# Nanobody design against Cardinium adenylate kinase

The target is adenylate kinase from Cardinium: MLNIILVGPPGSGKGTQAERMIQKYGFISIALGALLRQQIAENGANKSRIEAYINNGQLVPDDISFQIIRELIETKPSDESLLLDGFPRTIVQATFLDNCLVSYHAKIDGVILLDVPNVHLLKRLRERATIEARPDDQDDDKIKARMHIYQQKTLPMLNYYQHQNKLYRVDGTQAIDEVTKAIETIIDRLKL

The starting nanobody, numbered sequentially along its chain, is: QVQLQESGGGLVQAGGSLRLSCAAAGRLSSFARVGWFRQAPGKEREFVGTMTWNGGSTYYADSVKGRFIISRDNAKNTVYLQMNSLKPEDTAVYYCAATRTYDSKEDSYSYWGQGTQVTVSS

Folding the sequences together gives this model.
Amino acid sequence: MLNIILVGPPGSGKGTQAERMIQKYGFISIALGALLRQQIAENGANKSRIEAYINNGQLVPDDISFQIIRELIETKPSDESLLLDGFPRTIVQATFLDNCLVSYHAKIDGVILLDVPNVHLLKRLRERATIEARPDDQDDDKIKARMHIYQQKTLPMLNYYQHQNKLYRVDGTQAIDEVTKAIETIIDRLKL
Amino acid sequence: QVQLQESGGGLVQAGGSLRLSCAAAGRLSSFARVGWFRQAPGKEREFVGTMTWNGGSTYYADSVKGRFIISRDNAKNTVYLQMNSLKPEDTAVYYCAATRTYDSKEDSYSYWGQGTQVTVSS
């Protein structure tokens, strides 16, 4: 059993790598964005609140996120591996996650960061805008908001796990297959 | 490698009921969702309904909502589709599918059964 957090800024290729990890290692995926969209599609009690935050590129309130994550962890068999994507994104969320897992004799075994310097992210964003006929102002504002959240909240959260010796940095500027190989090396060592 | 096998299909008159079963060789509790899809002749496969592994969250297509009920028996490692008030439009091959993601979209489902035929006569 391995419980892994996958972290990366917008445009880092995180989604592609998550799909490959699930396929190869059989992780149960906890992707907060997909869970929130599913709550909207199912007309959940928090639909309007969730839509307001997601549409503005903002983090949903912790009460919503914690309820969803706790329920999933409580129902997971103890021998199944988790891949967390999009949660935690803050120190408060990371502390909650660790405390929740301890109650089930589990822990985070590793945090894998797809490390892409800001200059590369800006280059990728400008190249996408050039390929599209005209950039949408609201798309740009949402991208900026996500990057701001990443820098202000998620980078400090990574230090929380670094002090636990759980942080593994992967050069996210490599080709997709090379990034995959680096991730597989980390997971395979953690399974020992 | 998980193998899924549907059973319980057959011929039924309109207004009748059938219960489909989906048995798995591996543990269904290893998945985020188990769902049902169907494909009528000459049509694309369509979503019917889905259930989380804890059995607490179900979601149905509008065309079957209120008539179809997904349930599971953890001891038998089996998911059921109870189909009530059947209509000729429900005639299709029904597929059980499983995913390790919480997305209910068809392309997120990686494990599929072979299907069972349901025919509803008028």
């Amino acid at each position: 059993m391995l419980n892994i957090i996958l972290v990366g800024p917008p445009g880092s290729g995180k989604g592609t790598q998550a799909e490959r990890m699930i396929q190869k290692y059989g992780f149960i995926s906890i992707a907060l964005g997909a869970l929130l969209r599913q709550q909207i599609a199912e007309n959940g009690a928090n639909k309007s609140r969730i839509e307001a935050y997601i549409n503005n590129g903002q983090l949903v309130p912790d009460d919503i996120s914690f309820q969803i994550i706790r329920e999933l962890i409580e129902t997971k068999p103890s021998d199944e591996s988790l891949l967390l994507d999009g949660f935690p994104r803050t120190i408060v969320q990371a502390t909650f996650l660790d405390n929740c897992l301890v109650s089930y004799h589990a822990k985070i075994d590793g945090v894998i960061l797809l490390d892409v310097p800001n200059v590369h992210l800006l280059k990728r964003l400008r190249e996408r805008a050039t390929i599209e006929a005209r950039p949408d102002d609201q798309d740009d504002d949402k991208i900026k908001a996500r990057m701001h959240i990443y820098q202000q909240k998620t980078l400090p959260m990574l230090n929380y796990y670094q002090h636990q010796n759980k942080l593994y940095r992967v050069d996210g500027t490599q080709a997709i297959d090379e990034v995959t190989k680096a991730i597989e090396t980390i997971i395979d060592r953690l399974k020992l | 490698q998980v193998q899924l096998q549907e059973s319980g299909g057959g011929l039924v008159q309109a207004g009748g009921s059938l219960r489909l079963s989906c048995a798995a060789a591996g543990r269904l509790s290893s998945f985020a969702r188990v769902g049902w899809f169907r494909q009528a002749p000459g049509k694309e496969r369509e979503f019917v309904g889905t259930m989380t592994w804890n059995g607490g969250s179900t979601y149905y297509a509008d065309s079957v909502k209120g008539r179809f009920i997904i349930s599971r028996d953890n001891a038998k490692n089996t998911v059921y589709l109870q189909m009530n008030s059947l209509k000729p439009e429900d005639t299709a091959v029904y597929y059980c599918a499983a995913t390790r993601t919480y997305d209910s979209k068809e392309d997120s489902y990686s494990y599929w059964g072979q299907g069972t035929q349901v025919t509803v006569s008028s």

All structures and effects described here come from computer prediction, and none has been confirmed by experiment.

## Around the edges of the CDR loops

What happens with S to R at position 30 and W to P at position 53? The pair is predicted to impair binding relative to the reference, the best design so far, which here is the starting nanobody. In CDR1, S30 hydrogen-bonds to target E80, while W53 in CDR2 grazes target T75 and K76. The variant cannot be placed reliably, so either swap could be responsible.

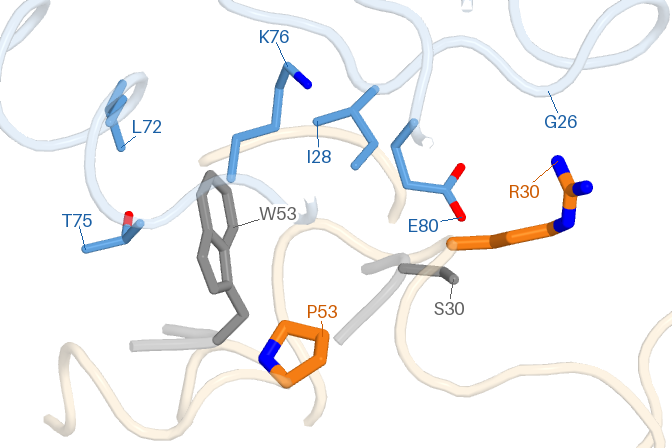
S to R at position 30 and W to P at position 53 near target T75, K76 and E80, with old side chains gray, new ones orange and target residues blue. Throughout, dashed lines are the polar contacts of just the one model drawn; the text follows the consensus of the predictions, so the two can differ.

How does S to K at position 104 fare? It underperforms in silico. This CDR3 serine only brushes target Q38, and the lysine design has no dependable pose, so the contacts leave the loss unexplained.

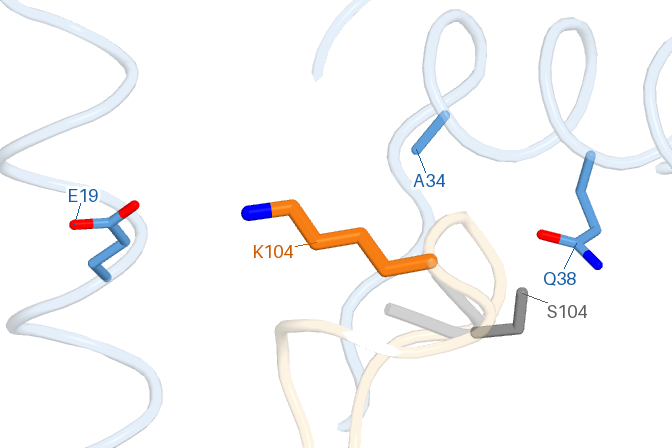
S to K at position 104, laid onto the reference pose, with target E19, A34 and Q38.

## CDR3 and its neighbors

What about N to R at position 54 with R to H at position 100? Together they are predicted to diminish binding. N54 rests against target T75. R100, in CDR3, lies against target I22 and G26, hydrogen-bonds to the G26 backbone, and pairs its own backbone with that of target S29. Histidine may lack arginine's reach, but the pose is uncertain and the two swaps cannot be separated.

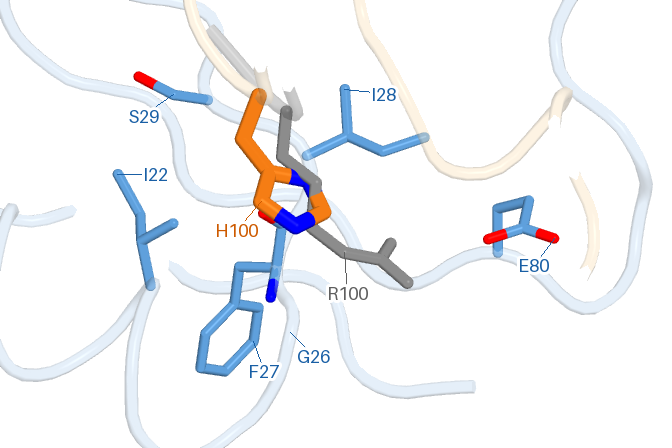
R to H at position 100, with target I22, G26 and S29.

What does S to A at position 104 do? It is predicted to be harmful. Alanine removes only the hydroxyl from a side chain that scarcely meets target Q38, yet the model finds no convincing placement. That faint contact offers little explanation.

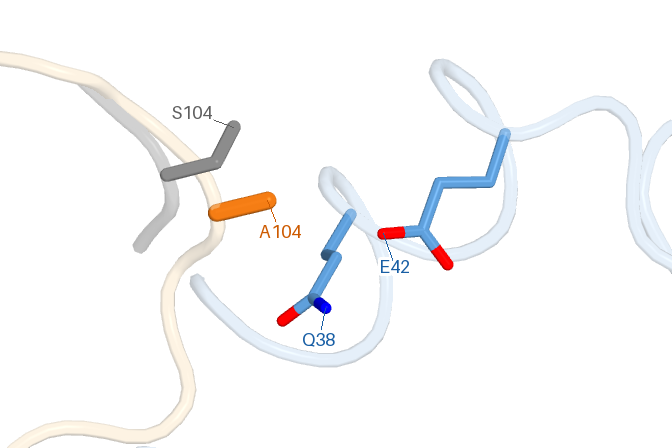
S to A at position 104, with target Q38 and E42.

How does the design respond to R to E at position 100? This swap is predicted to impair binding, and the pose becomes unreliable. Made alone, it shows that the side chain matters to the model. Glutamate is shorter, opposite in charge and unable to donate a hydrogen bond, so it probably cannot reproduce arginine's hold on target I22 and G26.

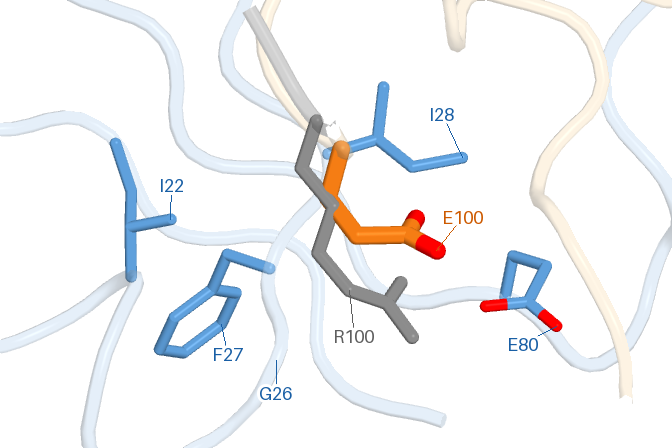
R to E at position 100, laid onto the reference pose, with target I22, G26 and E80.

What follows from S to K at position 29 and Y to W at position 102? The design underperforms in silico. Binder S29 lightly touches target I28 and P77, while Y102 sits against target L35 and L72. Tryptophan may be too bulky for that hydrophobic patch, though without a trustworthy pose the lysine is also a suspect.

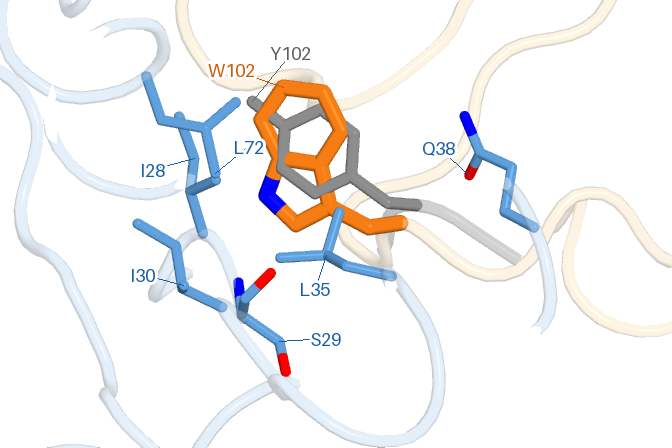
Y to W at position 102, with target I28, I30, L35 and L72.

## Polar contacts of CDR1 and CDR3

Where do S to R at position 30 and D to Y at position 103 leave the design? They are predicted to be roughly harmless, and the reference stays. S30 has its hydrogen bond to target E80, and D103 in CDR3 just reaches target Q38. The variant's placement is uncertain, so this is weak evidence that either position tolerates a large residue.

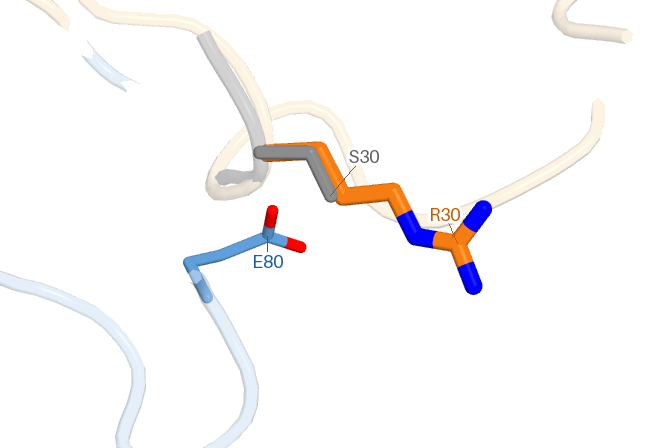
S to R at position 30, with target E80.

And R to S at position 27 with D to S at position 103? Predicted binding diminishes. R27, in CDR1, forms a salt bridge with target D79 that serine cannot make, while D103 has only its faint contact with target Q38. The missing bridge is a possible cause, but both residues change and no clear pose emerges.

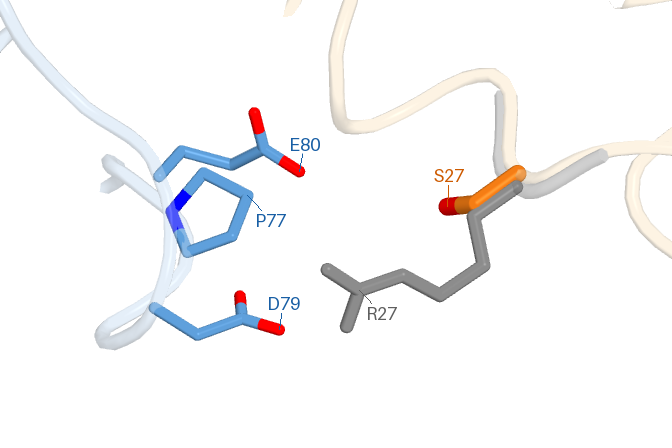
R to S at position 27, with target P77, D79 and E80.

## CDR3 and the helix carrying target E19

What is the effect of T to K at position 101? It is predicted to improve binding, and this design becomes the reference. Threonine packs against target S29. Lysine reaches a neighboring helix, forming a salt bridge with target E19 and lying against I22. Its charged tip and hydrocarbon stem plausibly suit that pairing of acidic and hydrophobic residues. Elsewhere, binder Y102 gains contact with target I30, while binder R33 loses its salt bridge to target E42.

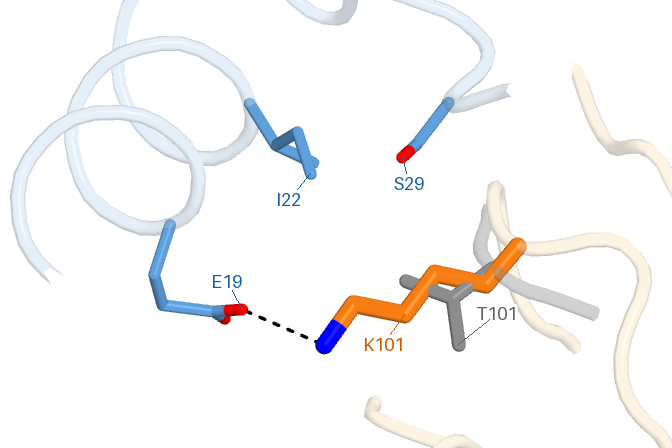
T to K at position 101, with target E19, I22 and S29.

How do R to Y at position 100 and K to F at position 101 compare? They underperform in silico. Aromatic rings could in principle cover target I22, but phenylalanine cannot form the E19 salt bridge, and tyrosine may not reproduce the bond to the target G26 backbone. The pose is unresolved, and neither swap can be singled out.

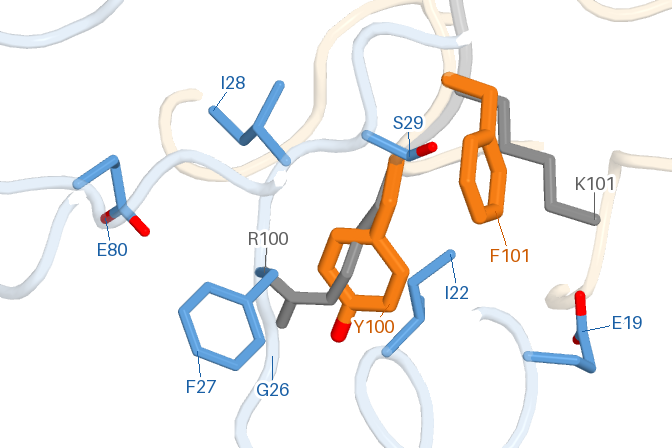
R to Y at position 100 and K to F at position 101, laid onto the reference pose, with target E19, I22 and G26.

## Around target Q38

What does S to K at position 104 do alongside K101? It is predicted to leave binding about unchanged, and it is not kept. Like serine, lysine only skims target Q38. Binder S29 and W53 settle against target P77, while Y102 loses contact with target I30, changes that may offset one another.

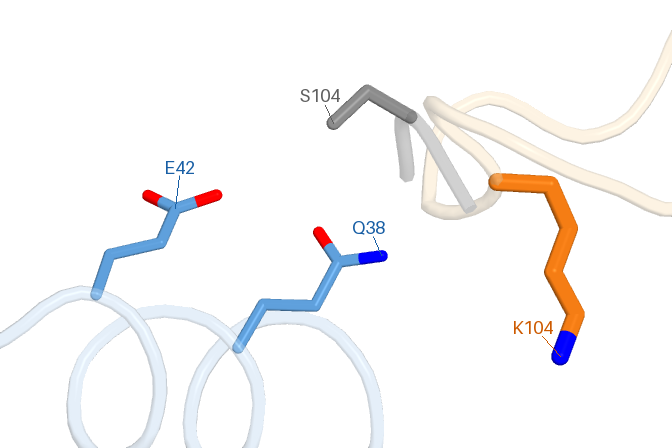
S to K at position 104, with target Q38 and E42.

What comes of T to N at position 52? The swap is predicted to be helpful and joins K101 in the reference. This CDR2 threonine has no lasting contact with the target, whereas asparagine just reaches target Q38. Binder R33 now packs against Q38 and recovers its salt bridge with target E42, although Y102 loses target I30. Since asparagine's own contact is slight, the benefit may be indirect, through the positioning of R33.

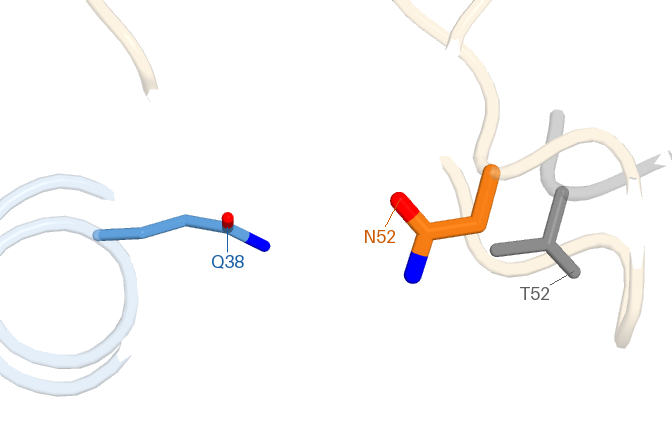
T to N at position 52, with target Q38.

With N52 also present, how does S to K at position 104 fare? It is predicted to impair binding severely. S104 now brushes target A41 as well as Q38, and the lysine design has no credible pose. The same swap has been harmful, neutral and very harmful in different backgrounds. Its effect evidently depends on context, in a way these light contacts do not explain.

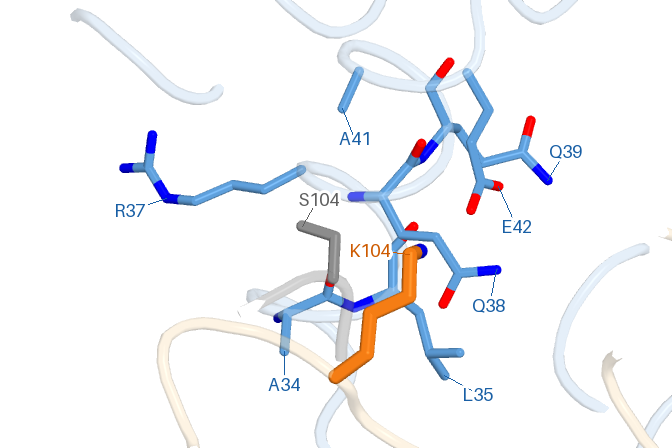
S to K at position 104, laid onto the reference pose, with target R37, Q38 and A41.

## From the target's strand to its T75 helix

What results from G to A at position 55 and R to Q at position 100? The design underperforms by a wide margin in silico and cannot be placed with confidence. G55, in CDR2, grazes target T75, and alanine could restrict the loop's backbone. Glutamine can donate hydrogen bonds but lacks the length and charge of R100, which spans target I22 and G26. The loss fits the other replacements at 100, though alanine may contribute.

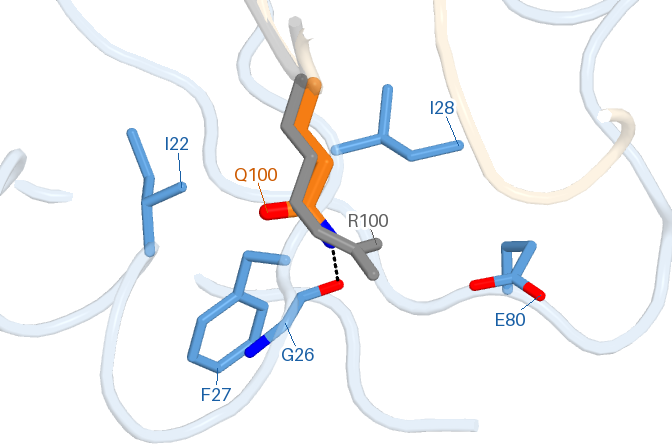
R to Q at position 100, with target I22, G26 and I28.

What about R to I at position 27 with Y to F at position 102? The pair is predicted to boost binding and is carried forward. Isoleucine gives up the salt bridges to target D79 and E80 and makes no persistent contact. Phenylalanine keeps target L35 and L72 and adds I28 and I30, suggesting that a ring without a hydroxyl fits this hydrophobic patch better. Binder W53 also gains packing against target I28 and a hydrogen bond to T75, and binder S30 bonds to target E80. The contacts point toward phenylalanine, but neither swap is tested alone.

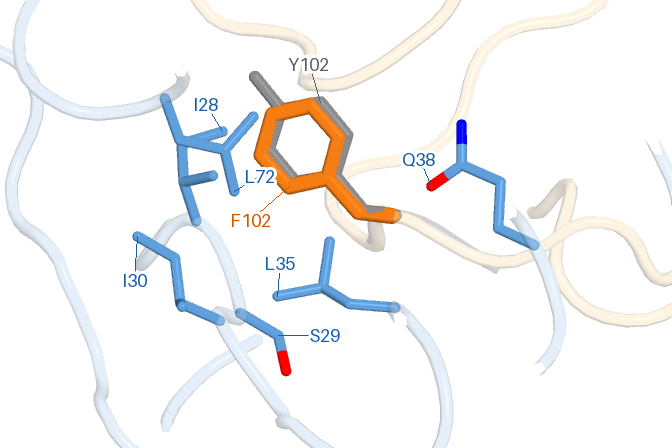
Y to F at position 102, with target I28, I30, L35 and L72.

How do I to R at position 27 and N to D at position 54 perform? They outperform the reference in silico, and both are kept. The restored arginine forms a salt bridge with target E80, while binder S30 loses its hydrogen bond there. Aspartate packs against target T75 as asparagine does, but brings a negative charge near target E71. The salt bridge may outweigh that repulsion, so aspartate cannot be assumed to help.

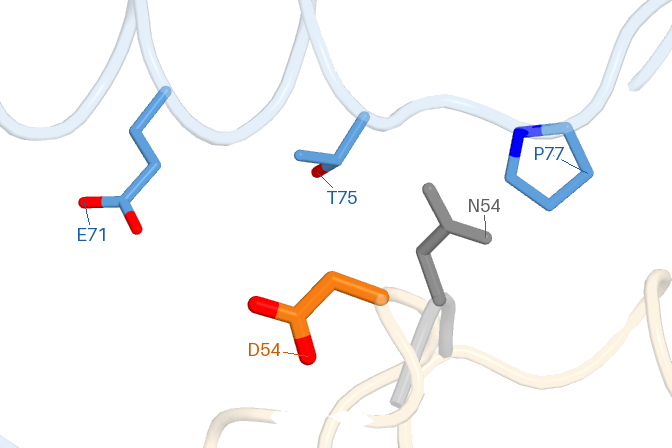
N to D at position 54, with target E71, T75 and P77.

## What this target favors

The best design overall carries N52, D54, K101 and F102, with its original R27 restored. It far outperforms the starting nanobody in silico and has a confidently modelled interface.

Its sequence is: QVQLQESGGGLVQAGGSLRLSCAAAGRLSSFARVGWFRQAPGKEREFVGTMNWDGGSTYYADSVKGRFIISRDNAKNTVYLQMNSLKPEDTAVYYCAATRKFDSKEDSYSYWGQGTQVTVSS

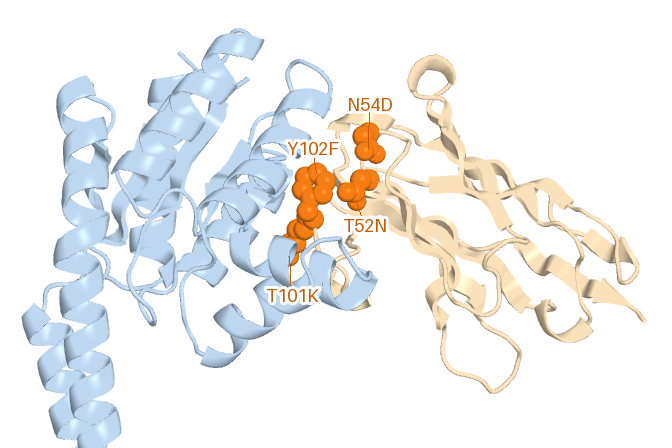
The final complex, with the target pale blue, the binder pale orange and side chains that differ from the start as orange spheres.

The predictions favor an interface centered on CDR3. Arginine at 100 covers target I22, G26 and I28 and bonds to the target's backbone. Lysine at 101 pairs with target E19 while lying against I22. Phenylalanine at 102 fills the hydrophobic patch of target I28, I30, L35 and L72. Of these, positions 100 and 101 have support from single swaps.

Around that center, the predictions favor a short amide at 52, where asparagine hydrogen-bonds to target Q38 in the final model. Binder R27 and R33 meet target E80 and E42, although a design without R27 can still come out ahead. Binder W53 covers target I28 and T75 through P77, Y59 rests against target E42, and D103 pairs with target R37.

The predictions argue against replacing R100, since every design that does so underperforms. They also favor leaving serine at 104, where neither alanine nor lysine helps. Tryptophan at 102, phenylalanine at 101 and proline at 53 warrant caution, though each is seen only with another swap. Like charges remain close together at binder D54 and target E71, and at binder K105 and target R37, and neither pairing is a feature to copy on this evidence.